Antibody Fv variants against an MmcQ/YjbR family protein

The target was an MmcQ/YjbR family DNA-binding protein from Gammaproteobacteria. Its site consisted mostly of loops rich in aromatic residues and lysines, bordered by strand and helix residues.

Target sequence: MNRKELINYIKENYNAEPECLWIKYPNYIVFRHNSNSKWFAAIMDVLESKLSDNGSRNMVDVINLKVMPNLTGSLRLKKGVYPAYHMNKEHWISISLSSEFDDNELKSLISESYNLTQ

Starting Fv: VH: QVQLQQSGPRLVRPSQTLSLTCAISGDSISSSLYPWSWIRQSPSRGLEWLGRTDVSYKDDNDYAVSVKSRITVNPDTSRNQFTLQLNSVTPEDTALYYCARGSSESDDIVTPLKYWGQGTLVTVSS VL: QSALTQPASVSGSPGQSITISCTGTSSEVLLDDYLSWYQQHPDKAPKVLLYEGSKRPSGVSSRFSGSKSGNTASLTISGLQAEDQADYHCSSLAHVPELVFGGGTKLTVL

Modelled complex:
Amino acid sequence: MNRKELINYIKENYNAEPECLWIKYPNYIVFRHNSNSKWFAAIMDVLESKLSDNGSRNMVDVINLKVMPNLTGSLRLKKGVYPAYHMNKEHWISISLSSEFDDNELKSLISESYNLTQ
Amino acid sequence: QVQLQQSGPRLVRPSQTLSLTCAISGDSISSSLYPWSWIRQSPSRGLEWLGRTDVSYKDDNDYAVSVKSRITVNPDTSRNQFTLQLNSVTPEDTALYYCARGSSESDDIVTPLKYWGQGTLVTVSS
Amino acid sequence: QSALTQPASVSGSPGQSITISCTGTSSEVLLDDYLSWYQQHPDKAPKVLLYEGSKRPSGVSSRFSGSKSGNTASLTISGLQAEDQADYHCSSLAHVPELVFGGGTKLTVL
């Protein structure tokens, strides 16, 4: 699932509009609950070389999602899953949208992040 | 319990490099889930976040725009410490410098700075 | 000038309530629900008072509360006590990953 597809998925399934909160970072998008304004997802771009030693100098998209803190270590063992970029790494993970990460598993993690932030 | 102990010179001449060290106990920088920050405080500018290093990512440092061209923050995993280097200092860099780490109490995106070093007053003067 | 504006000083009498404001002054400052407040006594490092706008860390008195309305966050101290005399700082995001602080407010207890 690419960036555009993911933005549309979250808009349609969570009734959440993407917000660009930083003028100088137009690719940084957050989604928050309407009820309490907490962030449940954030989409950012990052140099691939920051994610892995073999990464290119190309920018790749990641989605940041909240997870149970006891699961962050095991989730980071999955291909395309990293410590949260710019965010609390004890409670959040980053998932590369250029990875082969399963779309249904991604959707399940988005649902979990939404439930953990209510 | 996390403790941060600062060291470094208290007097620096204009145009030279300001260098400070923050030694960490009760946590390990090499396996840390938290970024490690430098902050300074002066009467004219108040508290000013300068930058951070994040060992979870290769070469992942973030710096305040006001100092970005002059600052380097480096982890030293072998000594469990991190350093601040601020190049080409002027008297306007005179301040009380702190190192700090974020809190595990916040489960959200931005963690407040819970652990602070004791502070180092650095004077930039001829 | 900081992108977060605080009054330079406020004062109150013991037992009263006071409010310290923190206002975002430009589009480069995000006055988000992730705003933090710090208390700083003389010659001490800042101490986290509130995070996520209104949450208190363990050990912080319920006399400290936070709120937000529009582009202004507020710290309220009820039942003012002599030991509340300190500097108070707000902080929030300005640019990812940049953190900004307000200019600080000196609270005097009369």

Every structure and binding outcome here was computed, and none was measured. Antibody residues are marked HC (heavy chain) or LC (light chain), and unmarked residues are the target's. Numbering is sequential along each chain.

At the start, CDR-H1 and CDR-H2 lay around Lys89, and CDR-H3 reached Trp39, Lys66 and Trp92. The light chain covered the region around Trp22. Each variant was made from, and compared with, the best design so far, called the working design.

1. HC Tyr57Met with HC Asp107Trp ranked far worse. HC Tyr57, in CDR-H2, had packed against Lys50, Leu51, Pro83, Ala84, Tyr85 and Lys89 and hydrogen bonded to the backbone of Pro83 and Tyr85. HC Asp107, in CDR-H3, had formed a salt bridge with Lys66. The variant could not be placed reliably on the target, so its contacts were unknown.

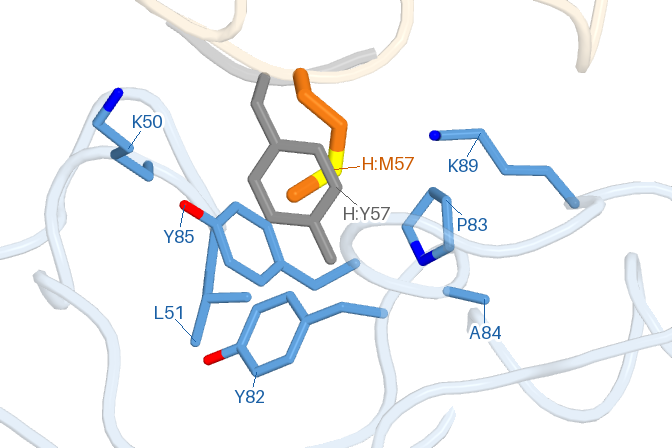
HC Tyr57Met near Lys50, Pro83, Tyr85 and Lys89, with the old side chain gray, the new one orange and target residues blue. In every panel, a dashed line is a polar contact in that particular model; the discussion ignores those that don't recur across predictions.

2. Pairing HC Tyr57Leu with HC Ile109Leu greatly reduced predicted binding. Leucine could not supply the tyrosine's hydrogen bonds, and at HC 109 it reshaped a side chain that had rested on Trp39, Met87 and Trp92. Again no trustworthy pose emerged, and the effects could not be separated.

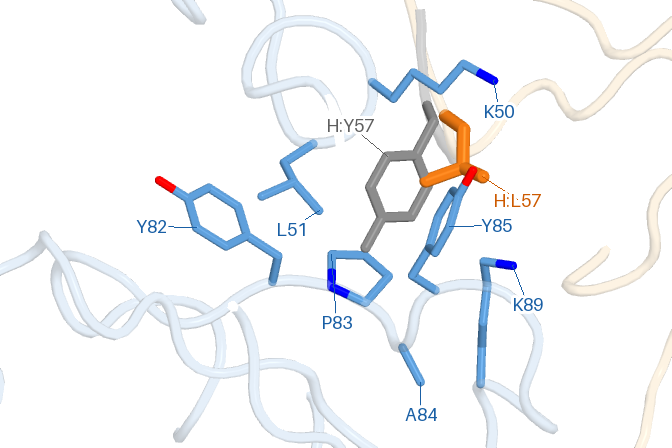
HC Tyr57Leu among Lys50, Leu51, Pro83, Tyr85 and Lys89.

3. HC Asp108Tyr with LC Leu30Ile ranked better, and both entered the working design. The CDR-H3 aspartate had only grazed the target, whereas tyrosine packed against Trp39 and Met87. HC Ser104 and HC Asp107 gained backbone hydrogen bonds to Asn88, although HC Asp107 stopped packing against Lys66 and His91. In CDR-L1, isoleucine gave up the leucine's contacts with Leu21 and Trp22. The new aromatic packing was a plausible source of the gain, but neither change was tested alone.

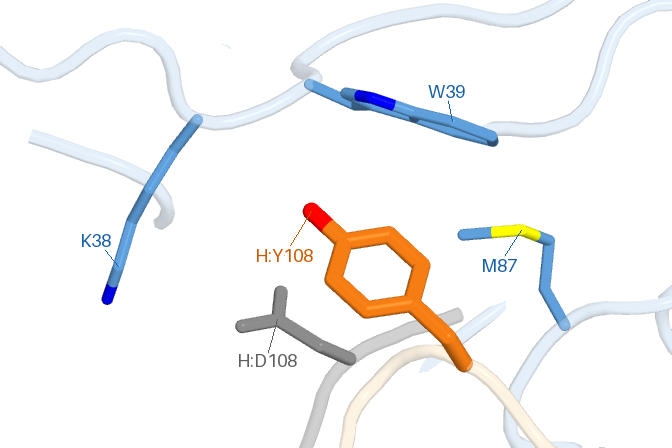
HC Asp108Tyr beside Lys38, Trp39 and Met87, with the old binder laid onto the new pose.

4. A variant combining HC Tyr57Leu, HC Asp60Gly and the reversion HC Tyr108Asp was expected to be a weaker binder. Leucine still met Pro83, Tyr85 and Lys89 but made no hydrogen bonds, and glycine removed a salt bridge to Lys50. The restored aspartate left Trp39 and Met87 for Lys66, Asn88 and Trp92. Its new polar bonds apparently did not cover the combined losses.

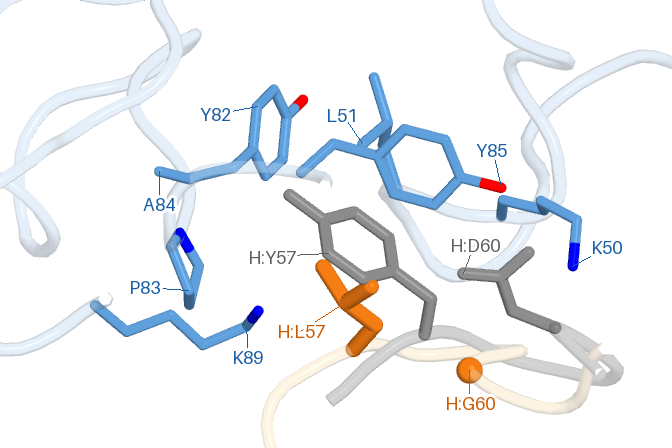
HC Tyr57Leu and HC Asp60Gly near Lys50, Pro83, Tyr85 and Lys89.

5. LC Tyr34Phe alone improved predicted binding and was carried forward. This CDR-L1 ring already lay against Trp22 and Trp39, and without its hydroxyl it also touched Leu21. The hydroxyl had made no hydrogen bond to the target, so a plain ring probably suited this nonpolar patch better.

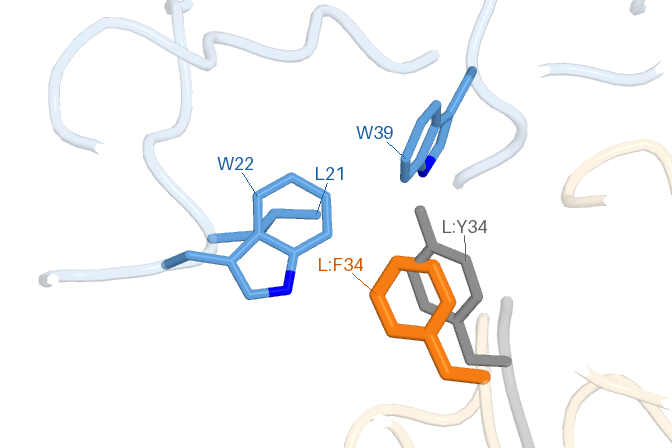
LC Tyr34Phe with Leu21, Trp22 and Trp39.

6. HC Tyr57Asn was predicted to destabilize the complex. Asparagine offered a hydrogen bond to Lys89 in place of the tyrosine's broad packing and its bonds to the target backbone. Neighbouring HC Lys58 also lost its main-chain hydrogen bond with Lys50, suggesting that the ring helped position CDR-H2.

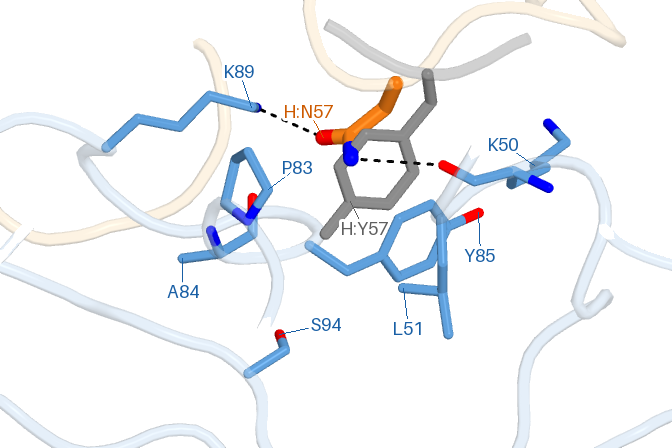
HC Tyr57Asn near Lys50, Pro83, Tyr85 and Lys89.

7. Together, HC Tyr108Phe and LC Phe34Leu ranked lower. HC Phe108 retained the packing against Trp39 and Met87, but LC Leu34 reached only Trp22, losing Leu21 and Trp39. The contacts pointed to the smaller light-chain residue as the likelier cost, though the pairing left that unproven.

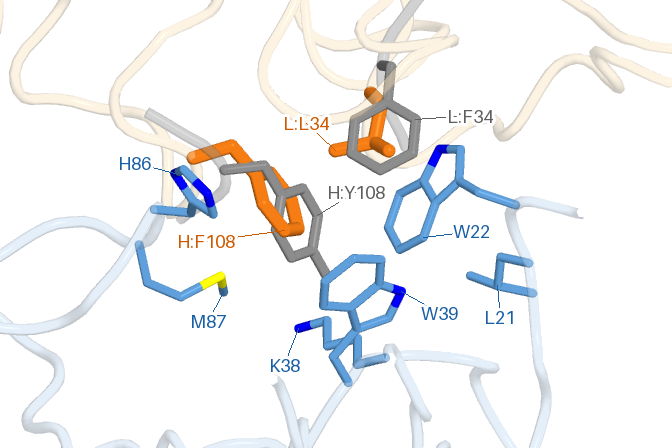
HC Tyr108Phe and LC Phe34Leu with Leu21, Trp22, Trp39 and Met87.

8. With HC Leu33Glu, HC Tyr57Gln and LC Val96Trp, predicted binding was reduced. The CDR-H1 glutamate traded packing against Glu90 for a salt bridge to Arg76, while glutamine hardly engaged the surface the tyrosine had covered. In CDR-L3, tryptophan met the same partners as valine (Trp22, Tyr25, Tyr28 and His86), so its bulk reached nothing new.

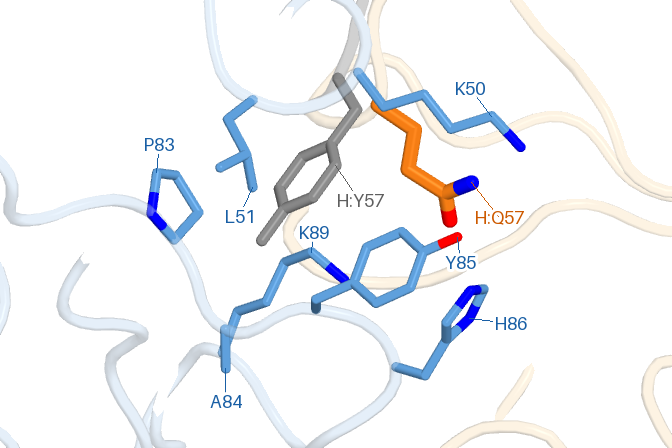
HC Tyr57Gln near Lys50, Pro83, Tyr85 and His86.

9. HC Leu33Asn plus HC Asp59Gln ranked worse. Asparagine kept the leucine's contact with Lys89 but not with Glu90, and HC 59 merely brushed Lys50 before and after. Farther away, HC Asp107 lost its hydrogen bond to Trp92 and LC Val96 its packing against Tyr25. These scattered losses may have added up.

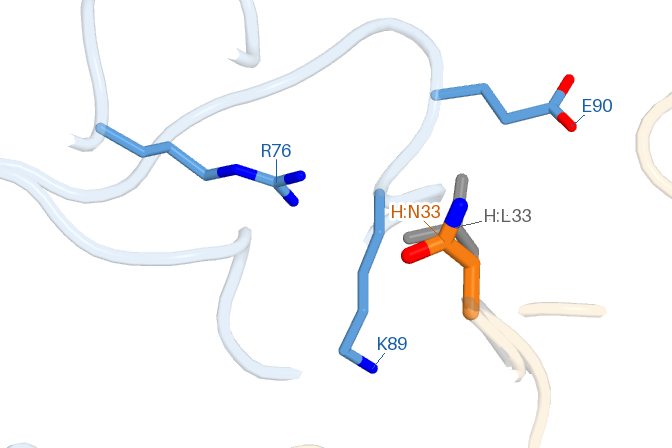
HC Leu33Asn beside Arg76, Lys89 and Glu90.

10. The HC Tyr57Arg variant was expected to be a much weaker binder. Of the tyrosine's partners, arginine retained only Tyr85, and the main-chain bond between HC Lys58 and Lys50 disappeared. Placing a positive charge near Lys50 and Lys89 probably compounded the loss of packing.

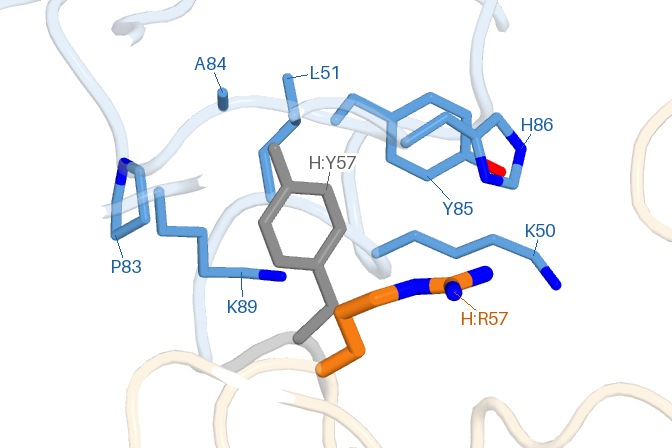
HC Tyr57Arg among Lys50, Tyr85, His86 and Lys89.

11. HC Asp107Phe, LC Asp33Trp and LC Val96Ile jointly ranked lower. HC Phe107 packed against Trp39 and Met87, and LC Trp33 against Leu21, Arg32 and Trp39, but the aspartates' respective salt bridges to Lys66 and Arg32 were gone. LC Ile96 also lost the valine's contact with His86. Added nonpolar surface seemed a poor exchange for these charge pairs.

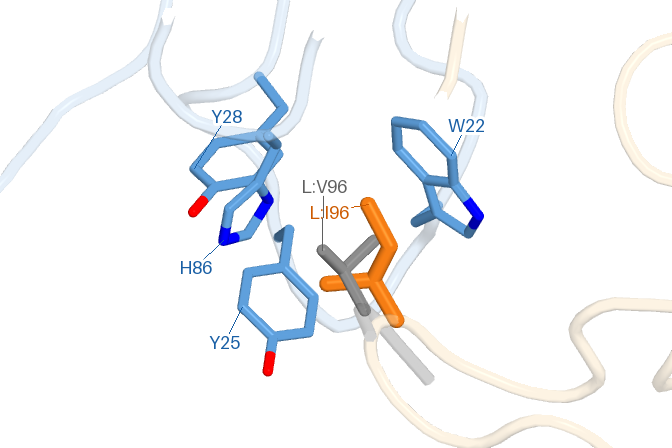
LC Val96Ile with Trp22, Tyr25, Tyr28 and His86.

12. HC Tyr57Asp reduced predicted binding. Although an acid might have paired with the nearby lysines, the short side chain only skimmed Lys50, Tyr85 and Lys89, and HC Lys58 again lost its main-chain bond. Complementary charge evidently could not replace the tyrosine's reach and packing.

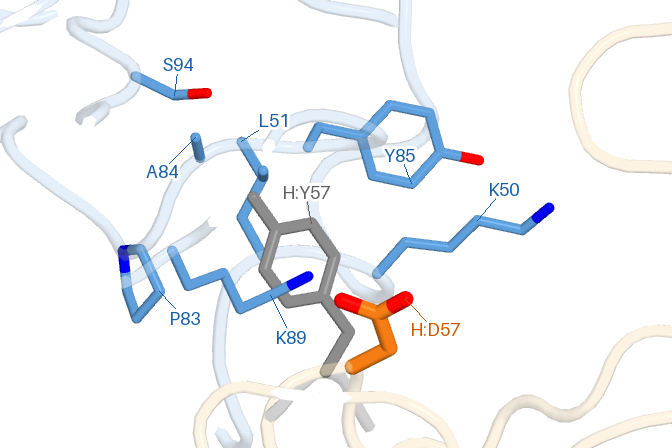
HC Tyr57Asp near Lys50, Pro83, Tyr85 and Lys89.

13. HC Lys58Tyr with HC Ser106Lys was predicted to destabilize the complex. Both positions kept their backbone hydrogen bonds, and the tyrosine added packing from Lys50 through Asp53, so the local contacts did not explain the result. Losses elsewhere may have mattered: HC Leu33 left Lys89, HC Asp107 lost its bond to Trp92, and LC Val96 no longer packed against Tyr25.

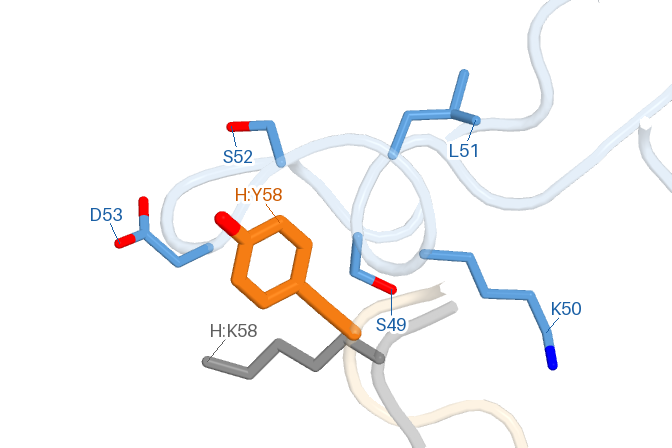
HC Lys58Tyr alongside Ser49, Lys50, Leu51, Ser52 and Asp53.

14. The CDR-H2 combination of HC Tyr57Gln, HC Asp59Glu and HC Asp60Tyr ranked worse. Glutamate gained hydrogen bonds to Ser49 and Lys50 and a salt bridge to the target's Arg57. However, glutamine kept only packing against Tyr85 and Lys89, and HC Tyr60 found no lasting contact to replace the Lys50 salt bridge. Those losses apparently outweighed the gains.

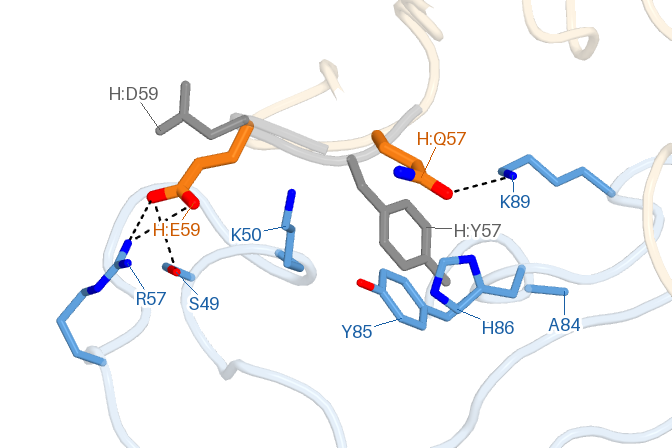
HC Tyr57Gln and HC Asp59Glu with the target's Ser49, Lys50, Arg57, Tyr85 and Lys89.

15. After HC Tyr34Lys and HC Asp60Ser, predicted binding was reduced. The CDR-H1 lysine turned a hydrogen bond with Glu90 into a salt bridge, but serine gave up the salt bridge to Lys50, and HC Lys58 lost its main-chain bond to that residue. The looser hold on Lys50 was a possible cause.

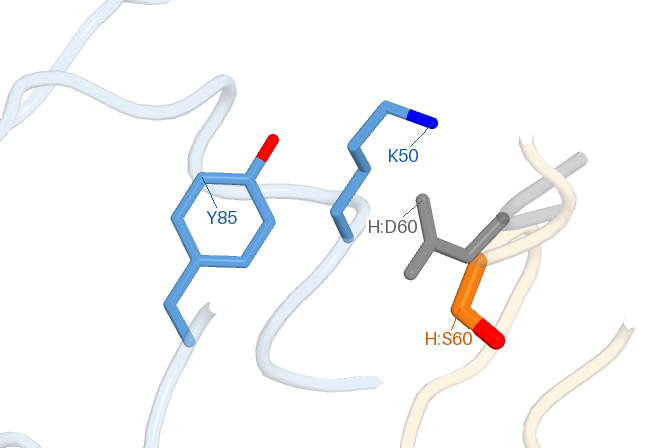
HC Asp60Ser near Lys50 and Tyr85.

16. HC Ser106Gly, LC Val29Gly and LC Val96Pro together ranked higher, and all were kept. HC Gly106 preserved the backbone hydrogen bond to Asn88, and LC 29 had no persistent target contact in either form. Proline stayed against Trp22, Tyr28 and His86 but lost the valine's packing and backbone bond with Tyr25. These contacts did not account for the gain, which may have come from altered loop conformations.

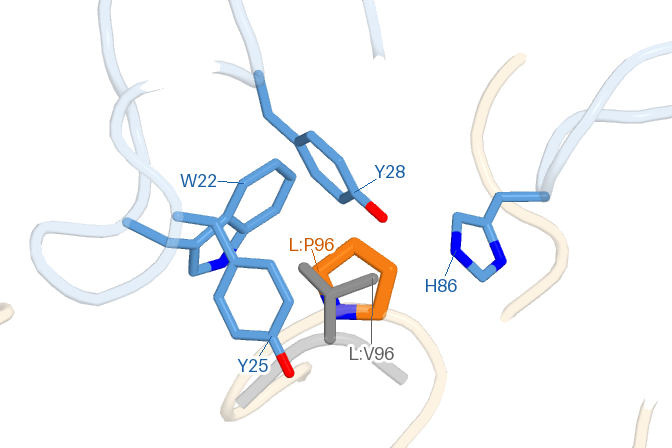
LC Val96Pro with Trp22, Tyr25, Tyr28 and His86.

Variant 16 was the best design overall and ranked far better than the start, with a confidently predicted interface. It carried HC Ser106Gly, HC Asp108Tyr, LC Val29Gly, LC Leu30Ile, LC Tyr34Phe and LC Val96Pro.

Final Fv: VH: QVQLQQSGPRLVRPSQTLSLTCAISGDSISSSLYPWSWIRQSPSRGLEWLGRTDVSYKDDNDYAVSVKSRITVNPDTSRNQFTLQLNSVTPEDTALYYCARGSSEGDYIVTPLKYWGQGTLVTVSS VL: QSALTQPASVSGSPGQSITISCTGTSSEGILDDFLSWYQQHPDKAPKVLLYEGSKRPSGVSSRFSGSKSGNTASLTISGLQAEDQADYHCSSLAHPPELVFGGGTKLTVL

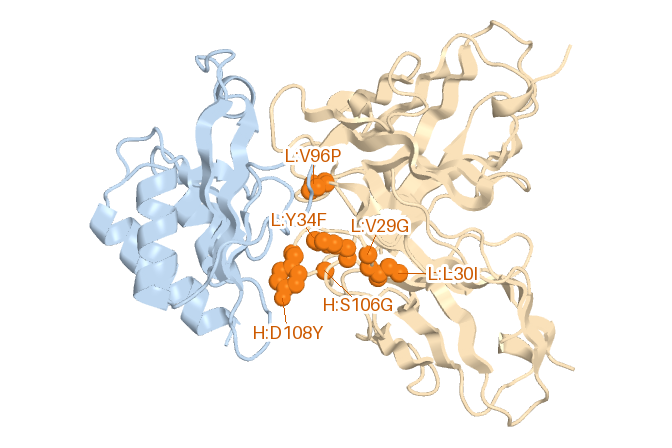
The whole final complex, with the target pale blue, the binder pale orange and side chains that differ from the start as orange spheres.

The predictions most clearly favored tyrosine at HC 57, packed between Lys50 and Lys89 and bonded to the backbone of Pro83 and Tyr85. Every variant that replaced it ranked lower, and arginine was the worst of the replacements tested alone. They also favored rings around Trp39: phenylalanine at LC 34, supported by a single change, and tyrosine at HC 108, supported only in combination. Glycine at HC 106 and LC 29 and proline at LC 96 were favored as a set.

Around these positions, the best-ranked designs kept leucine at HC 33 and aspartates at HC 60, HC 107 and LC 33, facing Lys50, Lys66 and Arg32 respectively, although this evidence came from combined changes. The predictions argued against trading those salt bridges for bulk, shrinking the ring at LC 34, or accepting new peripheral contacts at the expense of HC Tyr57.